# Minibinder mutations against Pyrin domain-containing protein 2

A glutamine set among hydrophobic side chains marked the site on Pyrin domain-containing protein 2, where it hydrogen-bonded to the backbone of a loop in a 79-residue minibinder. The binder's third helix lay across a neighbouring surface of leucines and charged residues. All structures and changes in binding described here came from computation, not measurement.

Target sequence: MASSAPLDFDLLNLLEQLNQDELSTFKALVRTLALQNELQQVSPVELDQAGGKQLAEILTTRCPRDWVEVVAIQVFVKMNRAELSERVKDQLRERALKSLQANKPPSSGMTWTEKPPREDLEEILQRLEEREP

Starting binder: SEKELRKKARRLFAKLRKKLKKAAKNGMSSKDKKEFFRTMFREMRENGFTEEEKSALILYAVDNGIDFFEVEFEVRQSQ

Modelled complex:
């Protein structure tokens, strides 16, 4: 993959909510997952030395996007910051809903200007499945 | 052709969604969850899923109690 497309959630903003001890915990958990998943795109030393901005850049540009989404969701839970994990999930839902609206706008003029925080995931999955190519 | 690849990806997405829904209803052992989700992540990457499709399946997996510290997540770049 040659391009560095932006993530569908604001990782840097979420990492900025962490104090230094929490950032160290986040990096340690990321390292654990990277080792378990044999992720070779990022070295443990580079992770250990990264500040929040560098860490967001490393994860965004070098790691598979699906892996980064999983990591962000799970690591925030493991470090007792579940509200940050919920923000990742909400942003991913919002992106999926916007994609569905852009591909097939409602005929009744419905708009998606408000962020529904708890859109039913089953409905999102069904609409993605039903979307024509 | 790109059109045919996209149609295959959409059919696989529907199949994965049905499997996840059945697993959520019936439950899965920890071992079966690990193997299912490892396969799911590999298939999403190899079959050209949109980012929205991948994110939605990941969200569904998390809602079904997957602990990614227990999952072998294949991380390979295809070129």
């Amino acid at each position: 993959m040659a391009s560095s497309a932006p993530l569908d959630f604001d990782l840097l903003n979420l990492l900025e909510q962490l104090n230094q001890d929490e950032l160290s915990t986040f990096k340690a958990l990321v390292r654990t997952l990277a080792l378990q998943n044999e992720l070779q795109q990022v070295s443990p030393v580079e992770l250990d030395q990264a500040g929040g901005k560098q860490l967001a850049e490393i994860l965004t540009t070098r790691c598979p996007r699906d892996w980064v989404e999983v990591v962000a969701i799970q690591v925030f839970v493991k470090m007792n910051r579940a509200e940050l994990s919920e923000r990742v999930k909400d942003q991913l839902r919002e992106r999926a809903l916007k994609s569905l609206q852009a591909n097939k706008p409602p005929s009744s003029g419905m708009t998606w200007t408000e962020k529904p925080p708890r859109e039913d995931l089953e409905e999102i999955l069904q609409r993605l499945e039903e979307r024509e190519p | 052709s790109e059109k045919e690849l996209r149609k295959k990806a959409r059919r696989l997405f529907a199949k994965l969604r049905k499997k996840l829904k059945k697993a959520a209803k019936n439950g899965m052992s920890s071992k079966d969850k690990k193997e299912f989700f490892r396969t799911m992540f590999r298939e999403m990457r190899e079959n050209g899923f949109t980012e929205e499709e991948k994110s939605a399946l990941i969200l569904y997996a998390v809602d079904n109690g997957i602990d990614f510290f227990e999952v072998e997540f294949e991380v390979r770049q295809s070129q």

Each mutant was made from the best binder so far, called the parent sequence.

1. Given D63Y, the model expected greatly diminished binding. In the binder's third helix, D63 had formed a salt bridge with target K89 and rested against target L121. The mutant could not be placed reliably, perhaps because a bulky, uncharged ring suited the lysine poorly.

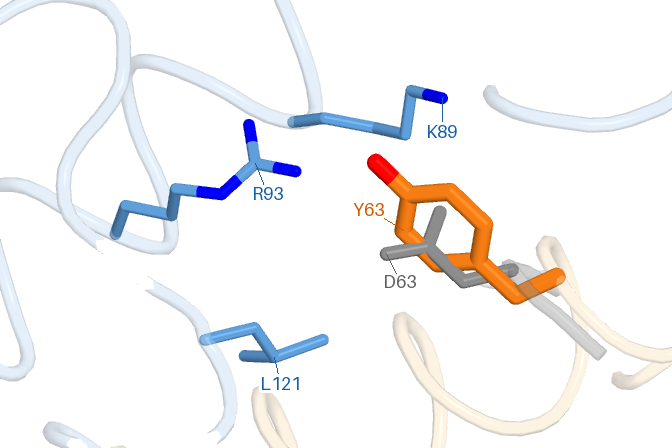
D63Y is overlaid on the earlier pose, with the old side chain gray, the new one orange and target K89, R93 and L121 blue. Throughout, dashed lines are the polar contacts of just the one model drawn; the text goes by what most predictions agree on, which may be fewer bonds.

2. Applied to the starting binder, E52K was predicted to be highly detrimental. E52, also in the third helix, had paired with target R95 and touched target A96 and S99. Charge reversal may have mattered in this setting, but without a dependable pose the cause stayed open.

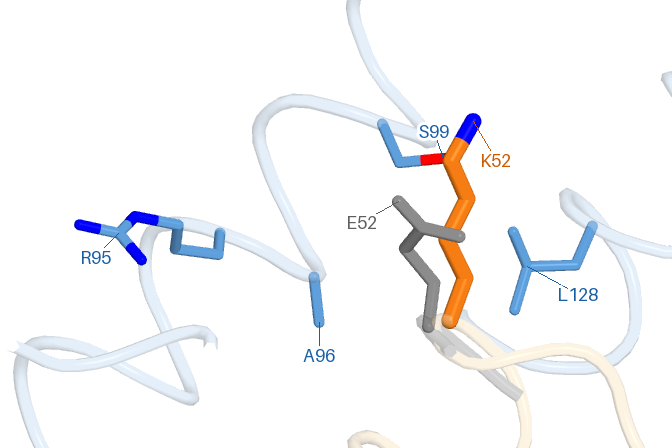
E52K is shown with target R95, A96 and S99.

3. With S55A in place, the binder appeared in the model to outbind the parent sequence. This third-helix position gave up a hydrogen bond to target E69 and extended its packing from target L92 to R95 and A96. Alanine favors helices and probably fitted that surface better. The binder's second helix also gained contacts with target L35 and V70, while binder E52 lost its salt bridge. S55A was kept.

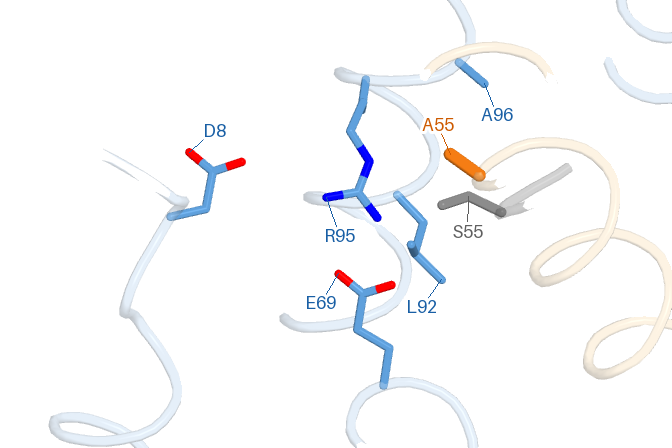
S55A is shown with target E69, L92, R95 and A96.

4. Carrying K34R, F37Y and F68M, the binder formed a stronger predicted interaction than the parent sequence. In the second helix, R34 added hydrogen bonds to the backbone of target T32 and A34, and Y37 stayed against target V70 while hydrogen-bonding to target Q74. In the loop, M68 kept its backbone bond to that glutamine and reached target W67. All three were carried forward, their separate contributions unresolved.

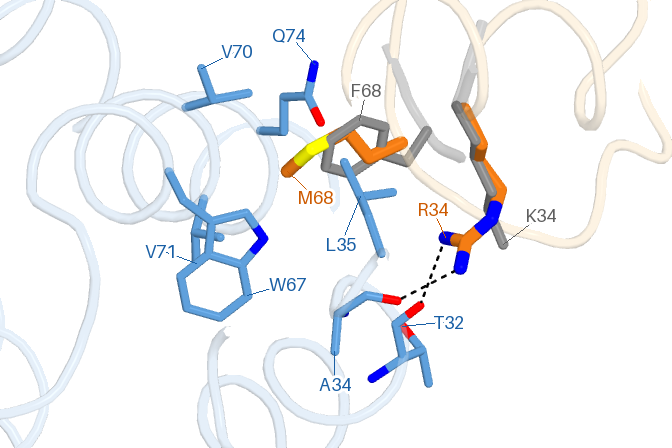
F68M and K34R are shown with target T32, A34, W67 and Q74.

5. Given K19R and A56E, the model expected improved binding. First-helix position 19 made no lasting target contact either way. In the third helix, E56 kept alanine's contact with target L125 and added target E122, despite their like charges. Binder E51 and E52 also packed more widely, which may have outweighed the repulsion. Both mutations were kept, though neither could be credited alone.

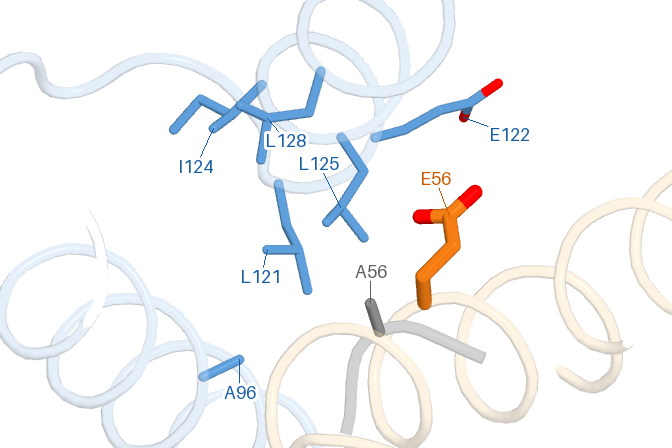
A56E is shown with target L121, E122 and L125.

6. Applied together, M44K and E56Y were predicted to be very harmful to binding. Second-helix M44 had lain against target D66, and E56 against target E122 and L125. No trustworthy complex emerged to show whether the new charge or the new ring was responsible.

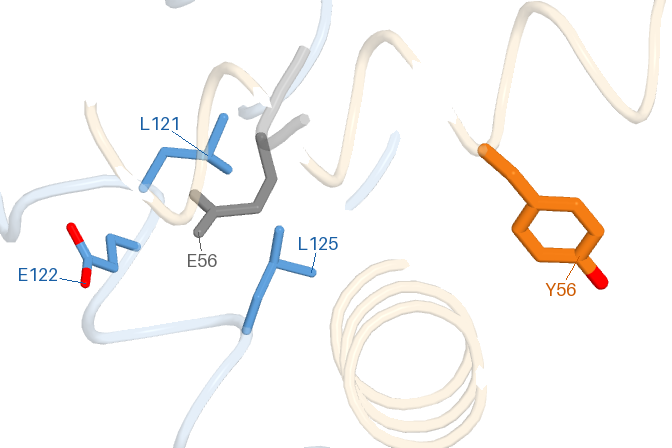
E56Y is overlaid on the earlier pose near target L121, E122 and L125.

7. With D63Q in place, the modelled binder fell far short of the parent sequence and had no reliable pose. Glutamine removed the charge that had paired with target K89 and lengthened the side chain, possibly misplacing its polar end.

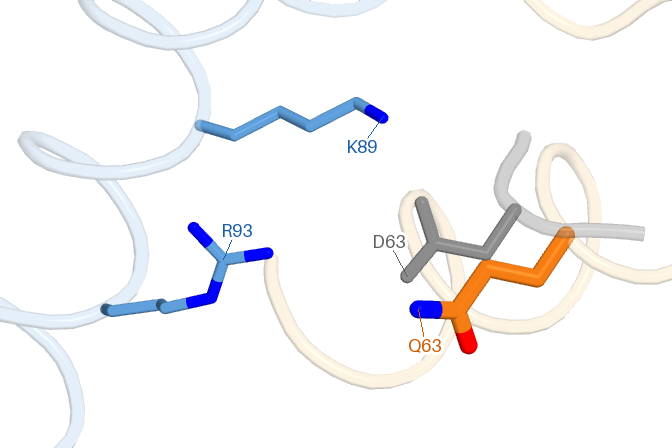
D63Q is overlaid on the earlier pose near target K89 and R93.

8. Carrying E56W, the binder formed a weaker predicted interaction than the parent sequence. Tryptophan left target E122, packed against target L121, I124 and L125, and hydrogen-bonded to the L121 backbone. Binder E51 and E52 lost contacts, however, suggesting that the large ring was accommodated at its neighbours' expense.

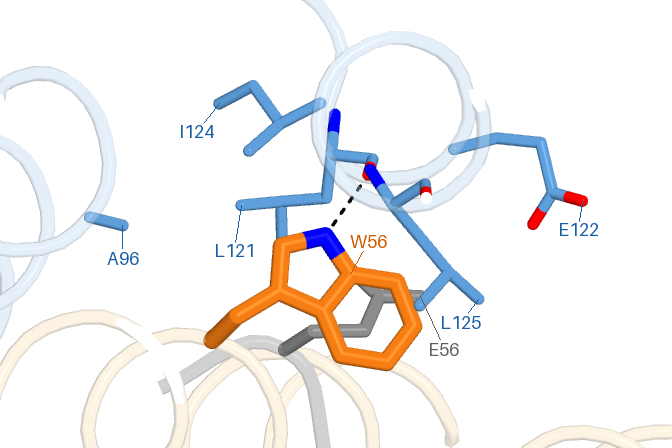
E56W is shown with target L121, E122, I124 and L125.

9. Given D63N, the model expected essentially unaltered binding. A hydrogen bond to target K89 replaced the salt bridge. Asparagine is nearly the size of aspartate, so reach and polarity seemed to matter more than charge. The parent sequence retained D63.

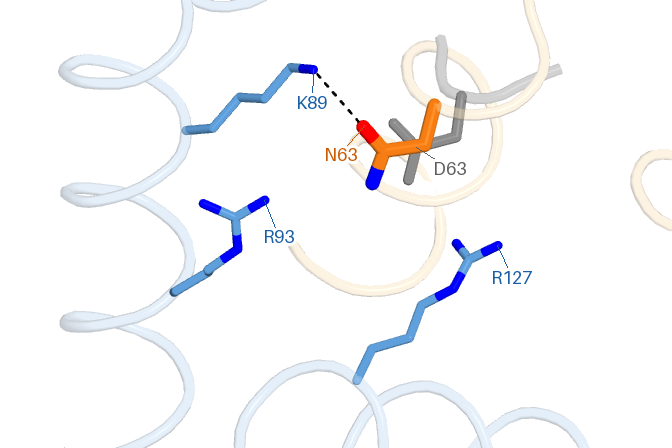
D63N is shown with target K89, R93 and R127.

10. Applied to this binder, R17M and L59F were predicted to be detrimental. First-helix R17 had formed salt bridges with target E122 and E129, whereas methionine found no steady partner. Third-helix F59 spread from target K89 onto L92 and R93, and the binder shifted. Either the lost charge or the added bulk could have been the cause.

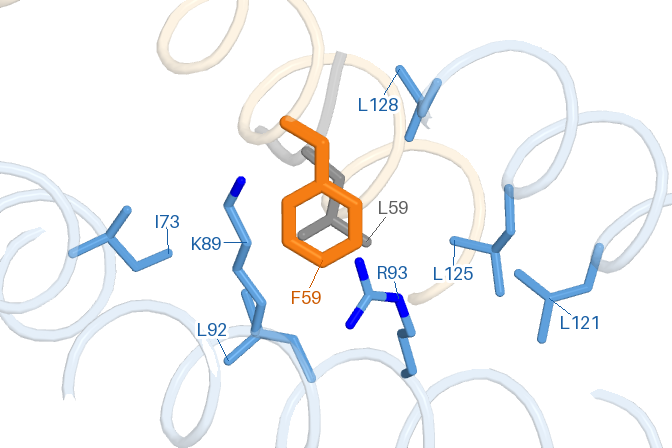
L59F is shown with target K89, L92 and R93.

11. With D63Y in place, now on the current parent sequence, the binder appeared in the model to underperform by a wide margin. The aspartate that had paired with target K89 was gone and, as in the first mutant, no convincing pose was found.

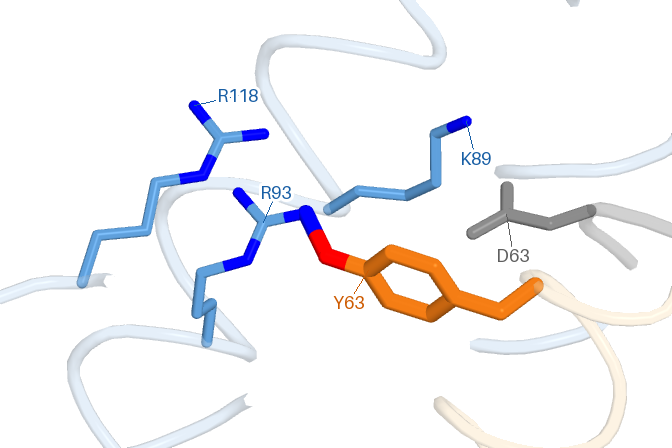
D63Y is shown with target K89, R93 and R118.

12. Carrying the reversion M68F, the binder formed a much weaker predicted interaction than the parent sequence. Phenylalanine kept methionine's contacts and added target V71, while binder R38 lost its hydrogen bond to the backbone of target L35. Flexible methionine may have fitted this hydrophobic patch better, but the contacts did not explain so large a drop.

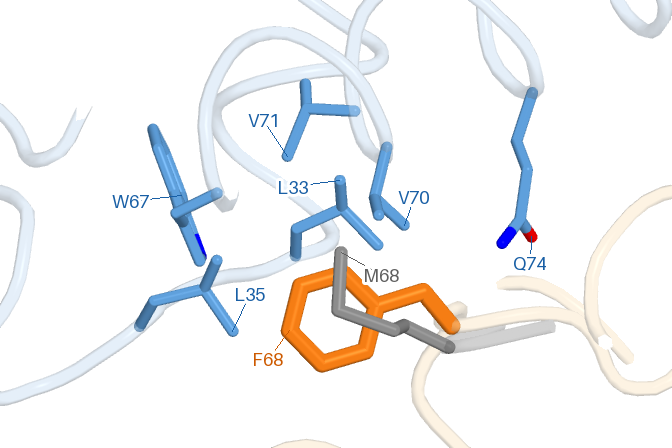
M68F is shown with target L33, L35, W67, V70 and V71.

13. Given G27D, the model expected diminished binding. Neither residue at this loop position steadily touched the target, and contacts elsewhere were both gained and lost. The effect was presumably indirect, since glycine allows backbone turns that other residues adopt less easily.

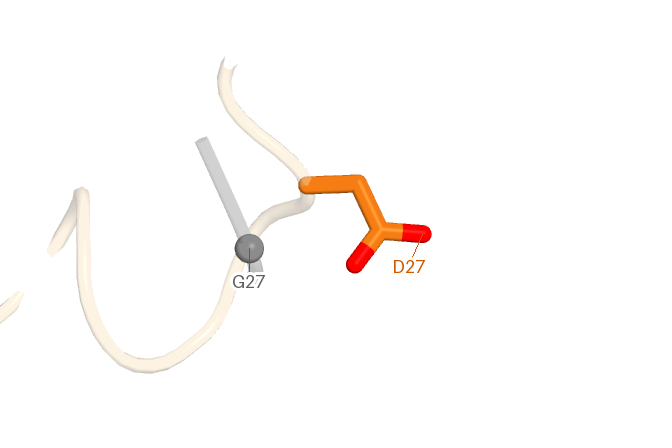
G27D is shown with no target residue close enough to draw.

14. Applied together, R34E, Y37F and E56A were predicted to be severely detrimental. Position 34 lost its hydrogen bond to the backbone of target A34, position 37 lost its bond to target Q74, and A56 touched only target L125. Several earlier contacts were undone at once, so no single mutation could be blamed.

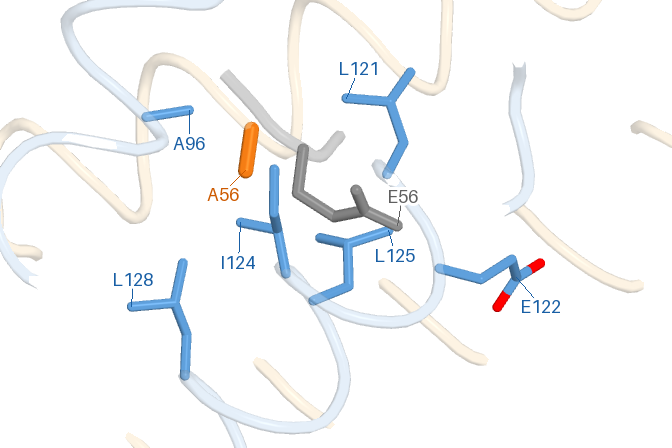
E56A is shown with target L121, E122 and L125.

15. With D63S in place, the modelled binder appeared far weaker than the parent sequence. Serine held no lasting contact, probably being too short to reach target K89. The pose moved, and binder R34 and R38 lost contacts with target L35.

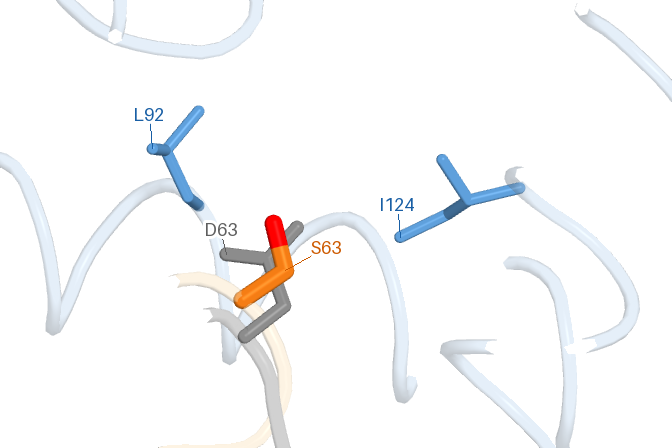
D63S is shown near target L92 and I124, with the old binder overlaid on the new pose.

16. Carrying E52R, the binder formed a predicted interaction that roughly matched the parent sequence, which stayed unchanged. Arginine still lay against target A96 and L100 but lost the hydrogen bond to target S99 and the contact with target L125. Positive charge was thus tolerated, unlike with E52K, perhaps because E52 no longer paired with target R95.

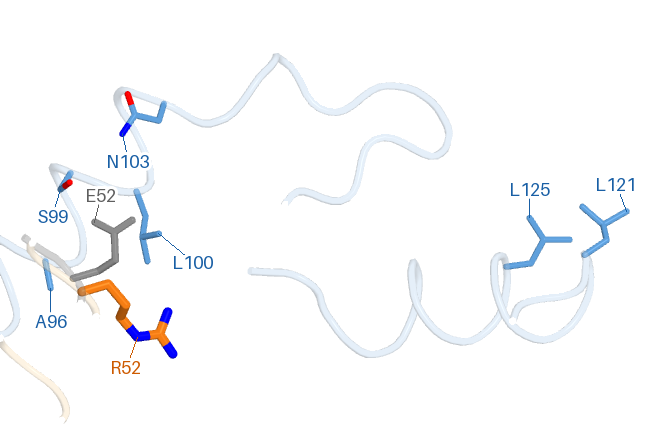
E52R is shown with target A96, S99, L100 and L125.

17. Given E53F, E56F and F69E, the model expected sharply diminished binding and settled on no clear pose. Third-helix E53 had only grazed target L125, which E56 also contacted. Loop residue F69 had nestled against target L33, Q74, V75 and K78. A carboxylate plausibly suited that largely nonpolar contact poorly, though the new rings may also have contributed.

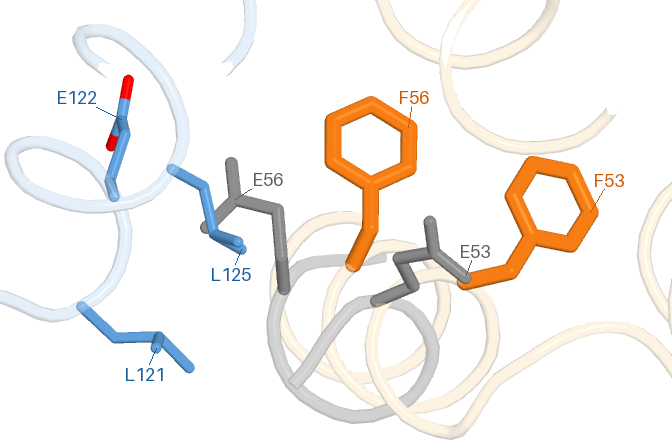
E56F and E53F are overlaid on the earlier pose near target L121, E122 and L125.

18. Applied to this binder, K7R, G48K and D63I were predicted to be strongly detrimental, leaving its placement uncertain. First-helix K7 had just brushed target E132, and loop residue G48 had no steady partner. Isoleucine could not hydrogen-bond to target K89 through its side chain, a likely cost, although its effect was not isolated.

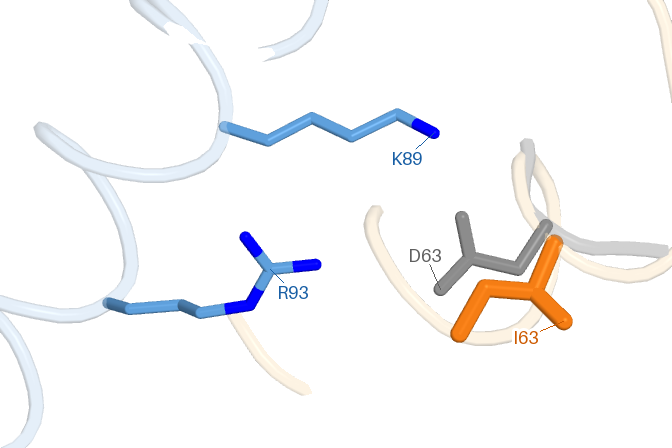
D63I is overlaid on the earlier pose near target K89 and R93.

The best design was mutant 5, which carried K19R, K34R, F37Y, S55A, A56E and F68M and was predicted to bind far better than the starting binder.

Final binder: SEKELRKKARRLFAKLRKRLKKAAKNGMSSKDKREFYRTMFREMRENGFTEEEKAELILYAVDNGIDMFEVEFEVRQSQ

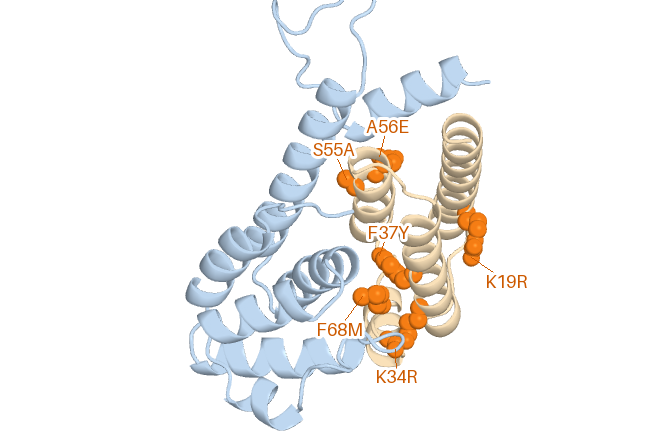
The final complex is shown with the target pale blue, the binder pale orange and the mutated side chains as orange spheres.

Along the binder's third helix, the predictions favored aspartate or asparagine at 63 to meet target K89, and alanine over serine at 55. Glutamate at 56 belonged to the best combination, where position 52 accepted glutamate or arginine. In the following loop, they favored methionine at 68 against target L33, L35, W67 and V70, with binder F69 alongside. Hydrogen bonds from binder R34 and Y37, and salt bridges from binder R17 to target E122 and E129, were supported only by combined mutations. The predictions argued against longer, shorter or nonpolar side chains at 63, aromatic rings at 56, phenylalanine at 68, aspartate in place of G27, and lysine at 52 in the starting binder.